Mutating a minibinder against a GNAT family N-acetyltransferase

The target is a GNAT family N-acetyltransferase from Paenibacillaceae.

Target sequence: MSKELCGYICREDSDFSRCMTFLLETRRTADPGLRTEDAYAAMLRVLTYGALFRVEDERGEIAGLAGYTIGSPHQEYEDREVAYVEYCLAPVSRHGTSFFLKGLGMLVRTIQERHADVEWLSLAAAEDHPRNNRLYSKFARRIGRIEHPRMSMNVYAAPIEDVAKYTAKFD

Starting binder: MRNLKAMFTYLVKYLLYDAIKIRLNNEDNEEKKEEYKEKLKELEEELEEIKEKELSEEEVDELDKFLR

This is the structural model for those sequences.
């Protein structure tokens, strides 16, 4: 049982402000290609069709965030059996650690509790990001590709129960 | 002099405002619609107050261009 990390859905205006501050500060090093316009658009989709999730450390400081939608953007959010991870971010110091899989486990459990009809978890990695493609392949299958002028993406999906089972061993 | 804190606060509240507008347009439940309408009114008042009391005309123009 991990008592150092806790996950929460953002609900209050202050939750969103804290998360947006974290995003703008952390993306400078952890996701330097993210433009402000792209961040705004991603968060708008998350807040409209899903929820913003944060992980806090034992001091209550934000250690990571993830935004998900019910339905995927490439299906116009009509595929409501799919939870799609629109964006996630953690500081570089947590890259290459078990933090991602611990956070994913918390997120998946939260999604299952909030959305009984969700059957699939889906997420995407930039084609030229070998770490994320290797990582996502451990728990999901590549099911497609999204063409984009700046960065094409590999789309992964797995039954959400399978992701929950996989991540339980990192608790 | 740029008031970056006020501009940031404005952007976060505008993001919330945008999201709730879309949710309201898609909502069929009348009680939920009324909750959204009340939140939108609250956010509109907060956004206008920030523009009027904390931002210069130049900062307002900059935000309007970004949000258009």
């Amino acid at each position: 049982m991990s008592k150092e990390l806790c996950g929460y859905i953002c609900r209050e205006d202050s939750d969103f402000s804290r998360c947006m501050t974290f995003l703008l500060e952390t993306r400078r090093t952890a996701d330097p290609g993210l433009r402000t316009e792209d961040a705004y658009a991603a968060m708008l989709r998350v807040l409209t069709y899903g929820a913003l999730f944060r992980v806090e450390d034992e001091r209550g400081e934000i250690a990571g965030l993830a935004g998900y939608t019910i339905g995927s953007p490439h299906q116009e959010y009509e595929d409501r059996e799919v939870a799609y991870v629109e964006y996630c971010l953690a500081p570089v110091s947590r890259h290459g650690t078990s933090f991602f899989l611990k956070g994913l486990g918390m997120l998946v459990r939260t999604i299952q509790e909030r959305h009984a009809d969700v059957e699939w978890l889906s997420l995407a990695a930039a084609e030229d990001h070998p770490r994320n493609n290797r990582l996502y392949s451990k728990f999901a299958r590549r099911i497609g590709r999204i063409e984009h002028p700046r960065m094409s993406m590999n789309v992964y999906a797995a039954p959400i129960e399978d992701v929950a089972k996989y991540t339980a061993k990192f608790d | 002099m740029r008031n970056l804190k006020a501009m940031f606060t404005y952007l976060v509240k505008y993001l919330l405002y945008d999201a709730i507008k879309i949710r309201l347009n898609n909502e069929d439940n009348e009680e939920k619609k009324e909750e959204y309408k009340e939140k939108l009114k609250e956010l509109e008042e907060e956004l206008e107050e920030i523009k009027e009391k904390e931002l210069s005309e130049e900062e307002v123009d900059e935000l309007d261009k970004f949000l258009r």

All structures and binding outcomes here are computational estimates, and none has been measured.

The first mutant is Asp18Glu/Arg23Met, made on the starting binder as the parent (the best design so far). In the binder's first helix, Asp18 hydrogen bonds to target Tyr40, and Arg23 to the backbone of target Leu47 and Gly50. The pair is predicted to weaken binding, so the parent stays. No reliable bound structure emerges. Methionine cannot donate arginine's hydrogen bonds and glutamate may overshoot the tyrosine, so either could be responsible.

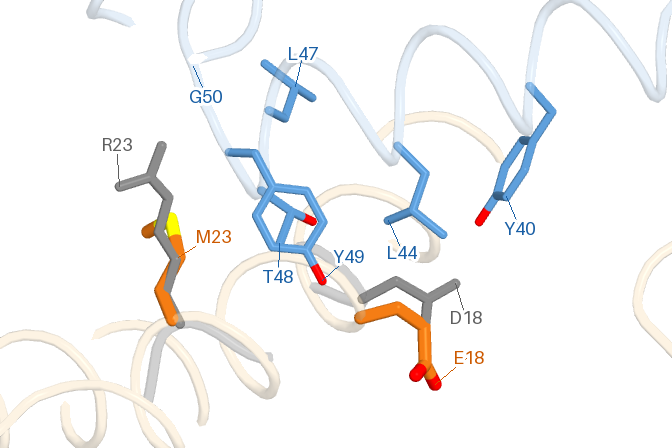
Asp18Glu/Arg23Met laid onto the parent's pose near target Tyr40, Leu47 and Gly50, with old side chains gray, new ones orange and target residues blue. Only one of the repeated predictions is pictured each time, with dashes for its possible hydrogen bonds; the text counts only contacts that most of the models share.

Lys39Arg changes a lysine in the binder's second helix that forms a salt bridge with target Asp13. This mutant gains predicted affinity and becomes the parent. Arg39 keeps the bridge, while binder Ile22 picks up target Leu44 and binder Phe8 leaves target Thr21. Arginine's broad guanidinium group may meet the carboxylate with better geometry.

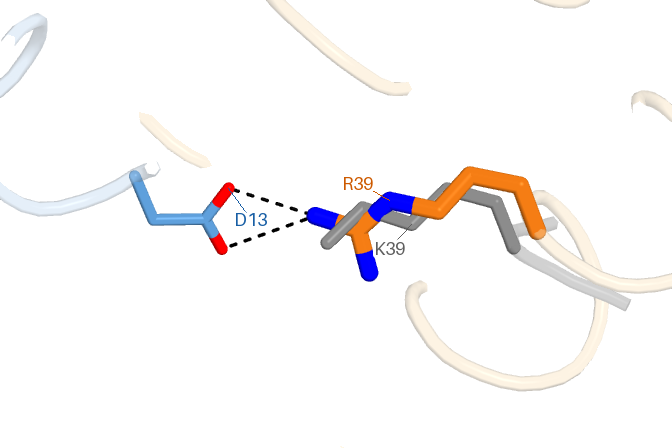
Lys39Arg beside target Asp13.

Leu15Ala/Leu16Phe alters the middle of the first helix, where Leu15 rests against target Tyr40, Met43, Leu44 and Leu47, and Leu16 against target Phe16. My guess from the modelling is that this greatly weakens binding, and it is dropped. The mutant cannot be placed with confidence. One side chain shrinks as its neighbour grows, so lost packing and crowding cannot be told apart here.

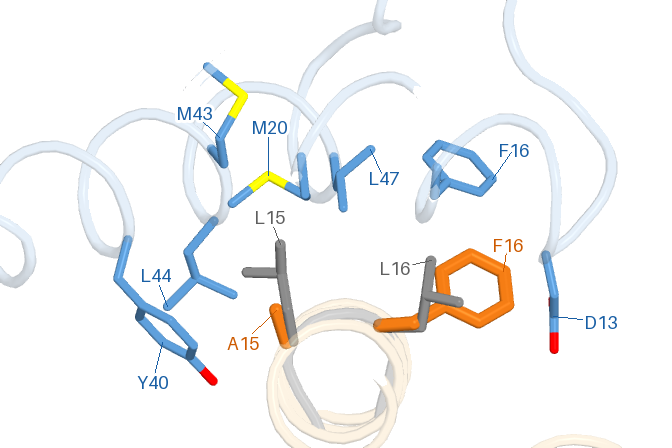
Leu15Ala/Leu16Phe overlaid on the parent's pose, with target Phe16, Tyr40, Met43 and Leu47.

In Ala19Ser/Glu46Ser, the original alanine touches target Leu47, and the glutamate, in the second helix, lies near the like-charged target Asp13. Predicted engagement of the target wanes, and the parent is kept. Ser19 still touches the leucine, Ser46 makes no lasting contact, and binder Phe8 regains target Thr21. A hydroxyl beside a hydrophobic residue may be costly, or Glu46 may help the binder in a way its target contacts don't show.

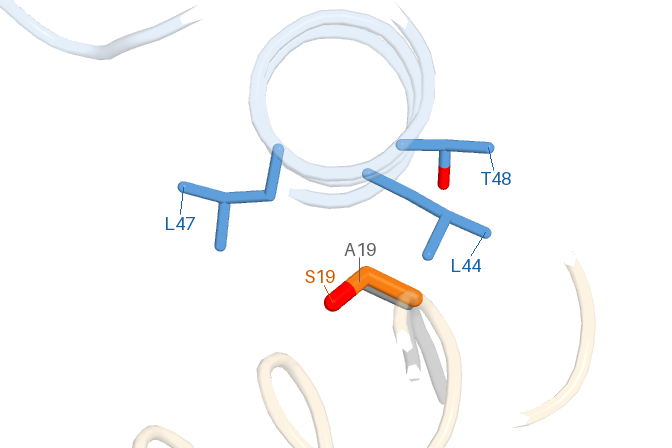
Ala19Ser facing target Leu44, Leu47 and Thr48.

Phe8Asn/Leu15Ala replaces a first-helix ring lying on target Leu24, along with the leucine that meets target Tyr40, Met43, Leu44 and Leu47. Interaction with the target is expected to be favoured, and both mutations carry forward. Asn8 hydrogen bonds to target Thr21, and Ala15 keeps only target Tyr40. Binder Ala19 gains target Thr48, while binder Leu16 and Arg23 lose target Phe16 and Gly50, respectively. Smaller side chains may let the helix settle differently. Since Ala15 is acceptable here, Leu16Phe becomes the likelier culprit in the earlier pairing.

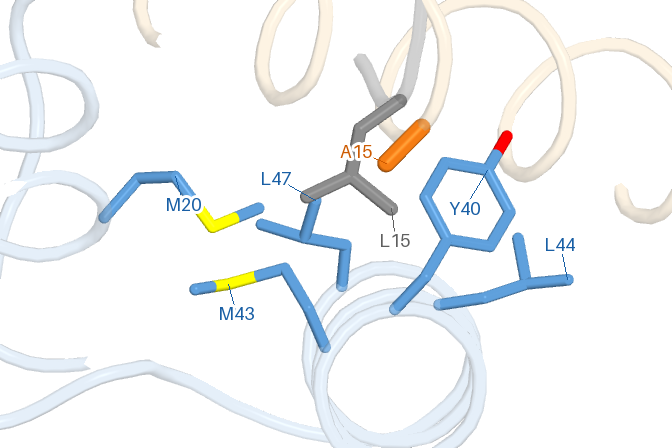
Leu15Ala among target Met20, Tyr40, Met43, Leu44 and Leu47.

Ala15Ser/Glu46Val changes the alanine on target Tyr40 and the glutamate near target Asp13. On this parent, the pair is modelled to bind far more loosely and is discarded. There is no dependable pose to inspect. Burying a hydroxyl could be unfavourable, and both new residues are poorer helix formers than those they replace.

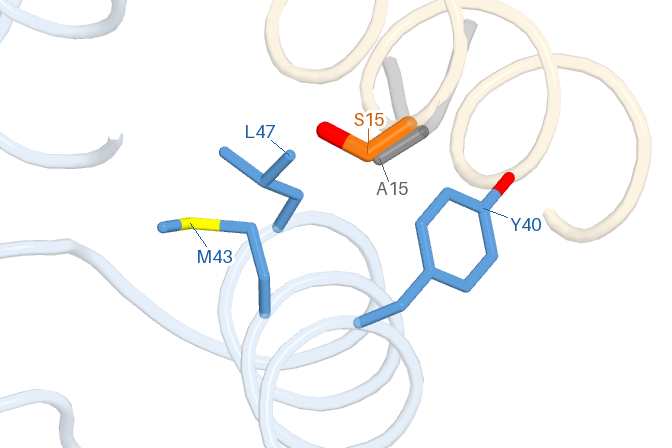
Ala15Ser placed on the parent's pose, near target Tyr40, Met43 and Leu47.

Asp18Leu/Ala19Thr replaces the aspartate bonded to target Tyr40 and the alanine lying against target Leu47 and Thr48. The calculation predicts much weaker binding, so neither is kept. The binding mode is uncertain, but leucine's side chain cannot accept the tyrosine's hydrogen bond, and branched threonine may not fit the alanine's space.

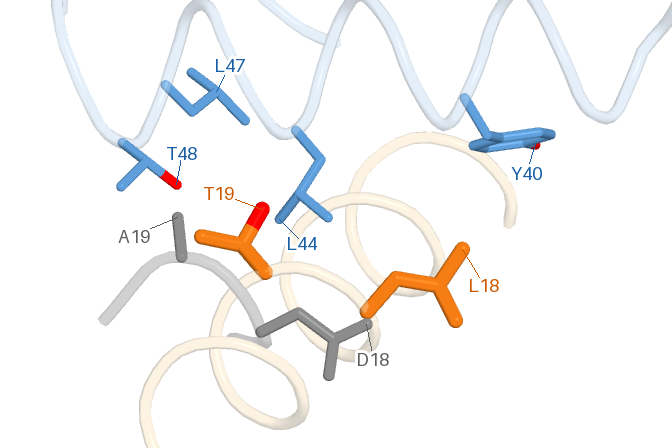
Asp18Leu/Ala19Thr with target Tyr40, Leu44, Leu47 and Thr48.

Ala15Leu/Glu46Ala restores leucine where alanine touches target Tyr40 and removes the negative charge near target Asp13. The mutant loses predicted affinity, and the parent stands. Leu15 reaches target Met43 as well as Tyr40, Ala46 has no stable partner, and binder Phe66 loses target Glu37. Either mutation may be at fault, but removing the apparent repulsion at position 46 has not paid off in any pairing.

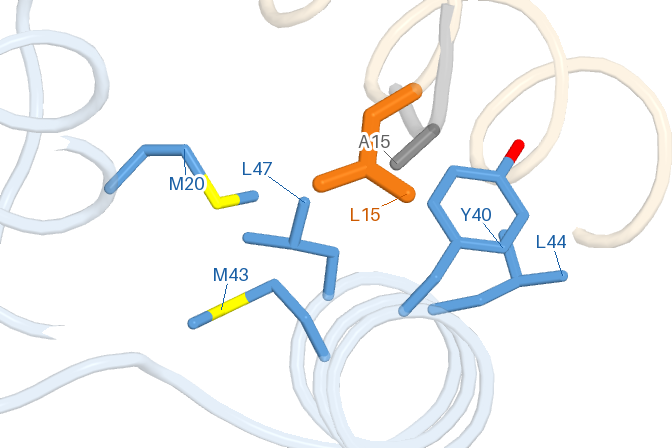
Ala15Leu against target Met20, Tyr40, Met43, Leu44 and Leu47.

In Leu11Met/Arg23Tyr, the old leucine only grazes target Met20, Leu24 and Tyr40, while the arginine bonds to the backbone of target Leu47 and Thr48. Going by the prediction, I expect this to weaken binding severely, and it is set aside. No trustworthy complex results. A rigid, neutral ring is probably a poor substitute for arginine, though Met11 may contribute.

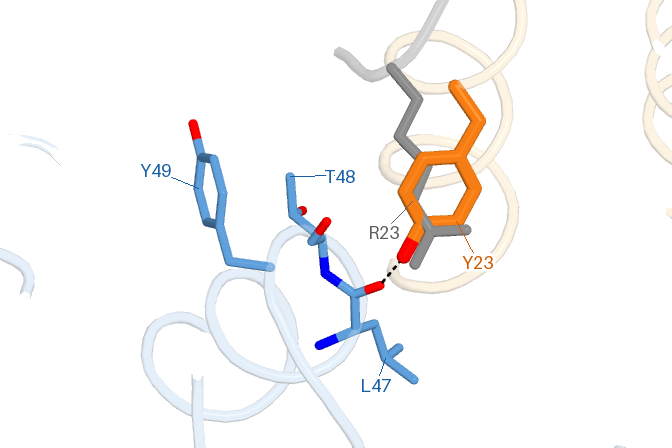
Arg23Tyr next to target Leu47, Thr48 and Tyr49.

Ala15Ile changes only the alanine resting on target Tyr40. Computed engagement wanes, so alanine stays. Ile15 adds target Met43 and Leu44, binder Leu16 gains target Phe16 and Leu47, and binder Phe66 loses target Glu37. More contact is therefore not automatically better. My inference is that bulk here shifts how the binder sits, at a cost to its third helix, which also lost that glutamate contact in the Ala15Leu/Glu46Ala mutant.

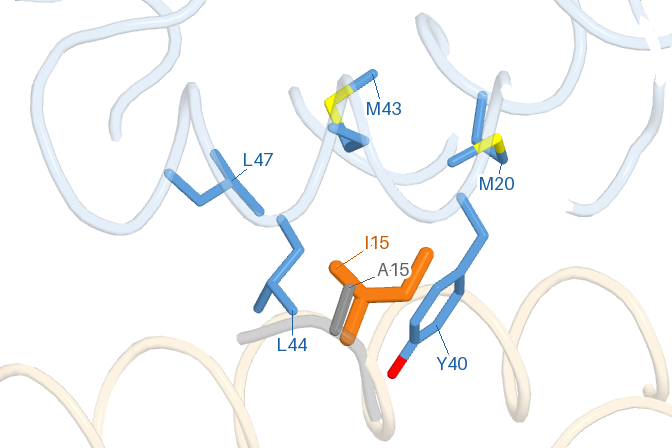
Ala15Ile surrounded by target Met20, Tyr40, Met43, Leu44 and Leu47.

Leu11Phe/Phe66Leu enlarges the leucine that brushes target Met20, Leu24 and Tyr40, and replaces the third-helix ring on target Thr36, Glu37 and Tyr40. Interaction is predicted to be strongly disfavoured, and the parent is unchanged. Phe11 meets target Met20, Thr36 and Tyr40, while Leu66 retains only Thr36. Binder Tyr14 and Leu16 gain target Tyr40 and Leu47, respectively. The new ring might wedge the surfaces apart, but the contacts don't explain so large a drop.

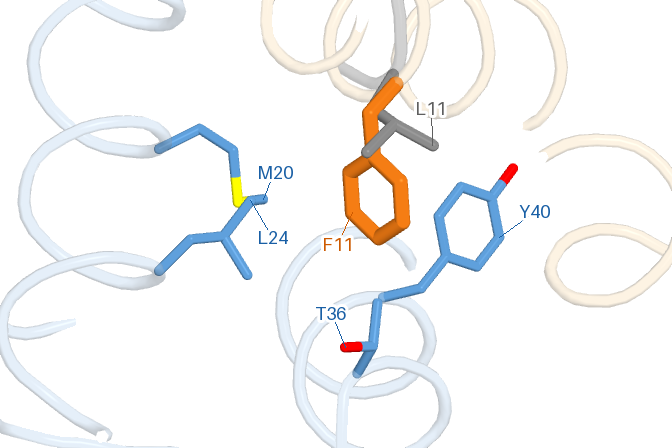
Leu11Phe with target Met20, Leu24, Thr36 and Tyr40.

Val12Ile/Phe66Ile alters a first-helix valine on target Phe16 and Met20, plus the ring on target Thr36, Glu37 and Tyr40. This one is modelled to bind more tightly and becomes the parent. Ile12 extends to target Met43, while Ile66 holds only target Thr36. The extra carbon at position 12 plausibly fills hydrophobic space, although neither mutation is tested alone.

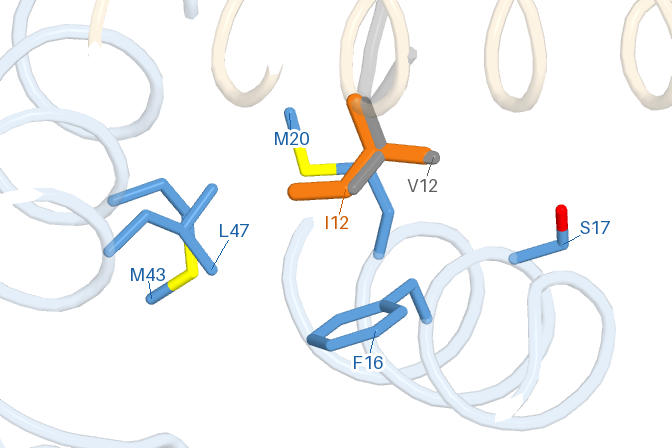
Val12Ile near target Phe16, Met20 and Met43.

Asn8Phe/Ile12Val restores two starting residues. Asn8 touches target Met20 and bonds to Thr21, and Ile12 sits against target Phe16, Met20 and Met43. The reversion is predicted to weaken binding sharply and is rejected. It yields no convincing pose, but the result suggests that the polar bond, the fuller hydrophobic packing, or both matter in this parent.

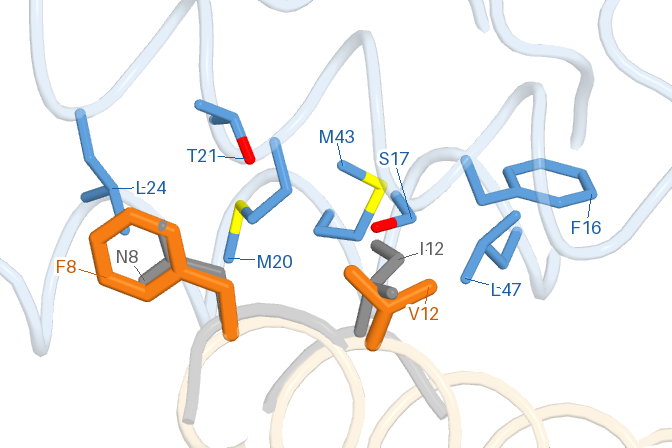
Asn8Phe/Ile12Val with target Phe16, Met20, Thr21, Leu24 and Met43.

Leu11Ser/Arg23Met changes a leucine now resting on target Met20 and the arginine that lies against target Thr48 and bonds to the Leu47 and Thr48 backbone. The mutant loses a great deal of predicted affinity and goes no further. Its placement is unresolved. Giving up a hydrophobic contact and a hydrogen bond donor together is a likely cause.

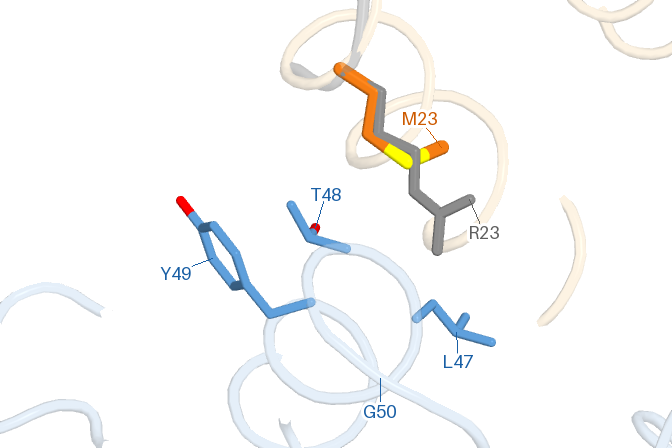
Arg23Met superimposed on the parent's pose, by target Leu47, Thr48, Tyr49 and Gly50.

Arg23His isolates that arginine and its bonds to the backbone of target Leu47 and Thr48. My reading of the prediction is that it weakens binding, so arginine stays. His23 keeps the packing and bond at target Thr48 but not the bond to Leu47, probably because it is too short. Elsewhere, binder Asn8 trades its bond to target Thr21 for contact with Leu24, and binder Ile66 gains target Glu37.

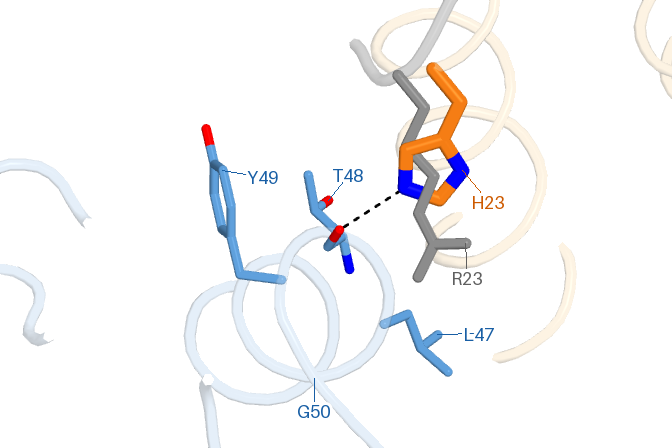
Arg23His beside target Leu47, Thr48, Tyr49 and Gly50.

Tyr14Lys/Asn26Gln changes two first-helix residues. Tyr14 leans on target Tyr40 and bonds to it through the binder's backbone, whereas Asn26 has no consistent target contact. Modelled engagement intensifies, making this the parent. Lys14 still lies on the target tyrosine, without the bond, and Gln26 just brushes target Tyr49. Binder Leu16 and Ile66 gain target Leu47 and Glu37, respectively. A subtle repositioning may help, but the contacts offer no clear explanation.

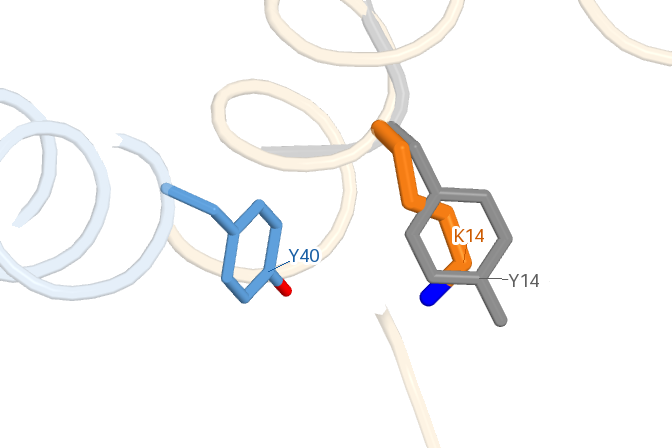
Tyr14Lys alongside target Tyr40.

Arg23Lys swaps in another positive residue where arginine touches target Thr48 and bonds to the Leu47 and Thr48 backbone. Interaction is expected to be essentially unaffected, and the parent is retained. Lys23 keeps the bond to target Leu47 and the packing on Thr48, while binder Asn8 loses its bond to target Thr21. Set beside histidine, this suggests that reaching the target's Leu47 backbone, or carrying a positive charge, matters more than bonding to Thr48.

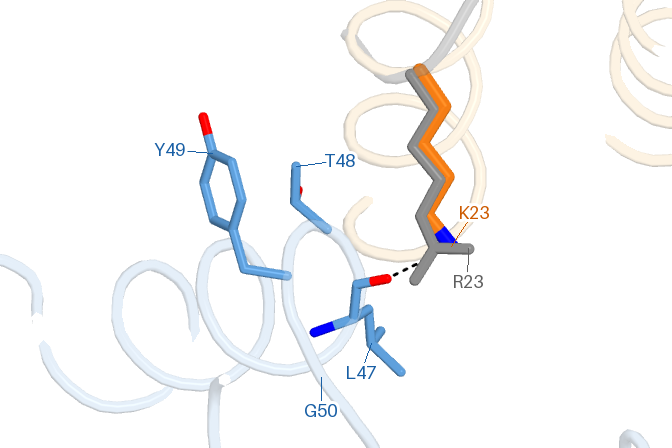
Arg23Lys facing target Leu47, Thr48, Tyr49 and Gly50.

Ala19Leu/Leu67Met enlarges the alanine against target Leu47 and Thr48 and replaces a third-helix leucine on target Tyr40. The pair is computed to bind much more loosely and is not adopted. No credible pose is found. I suspect leucine is too large where the helices approach closely, though Met67 cannot be cleared.

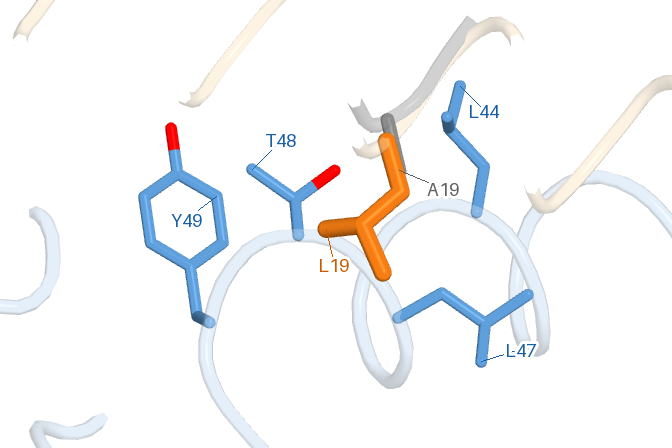
Ala19Leu laid onto the parent's pose, with target Leu44, Leu47, Thr48 and Tyr49.

The best design overall carries Phe8Asn/Val12Ile/Tyr14Lys/Leu15Ala/Asn26Gln/Lys39Arg/Phe66Ile. It is predicted to bind far better than the starting binder, with a confidently modelled interface.

Final sequence: MRNLKAMNTYLIKKALYDAIKIRLNQEDNEEKKEEYKERLKELEEELEEIKEKELSEEEVDELDKILR

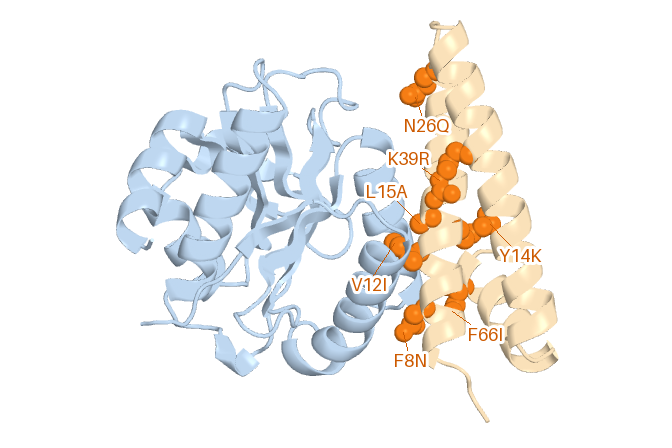
The whole final complex, with the target pale blue, the binder pale orange and side chains that differ from the start as orange spheres.

The predictions favour a binder helix whose side chains match the target's hydrophobic face in size. That means isoleucine at binder position 12 against target Phe16, Met20 and Met43, leucines at 11 and 16 on target Met20 and Leu47, and Ile22 on target Thr48. Alanine is preferred at 15, facing target Tyr40 and Met43, and at 19, facing target Leu47 and Thr48. From the third helix, Ile66 and Leu67 cover target Thr36, Glu37 and Tyr40.

Around that core, the favoured design pairs binder Asn8 with target Thr21, binder Thr9 with target Ser17, and binder Asp18 with target Tyr40, on which binder Lys14 also rests. Binder Lys13 and Arg39 bridge to target Asp13, with arginine preferred over lysine at 39. Position 23 is best served by a long, positive hydrogen bond donor, arginine or lysine, that reaches the target's Leu47 backbone.

The predictions argue most directly against isoleucine at 15 and histidine at 23. With less certainty, because the mutations came in pairs, they also discourage aromatic rings at 8, 11 and 16, larger or polar residues at 15 and 19, methionine or tyrosine at 23, and replacing Asp18 or Glu46.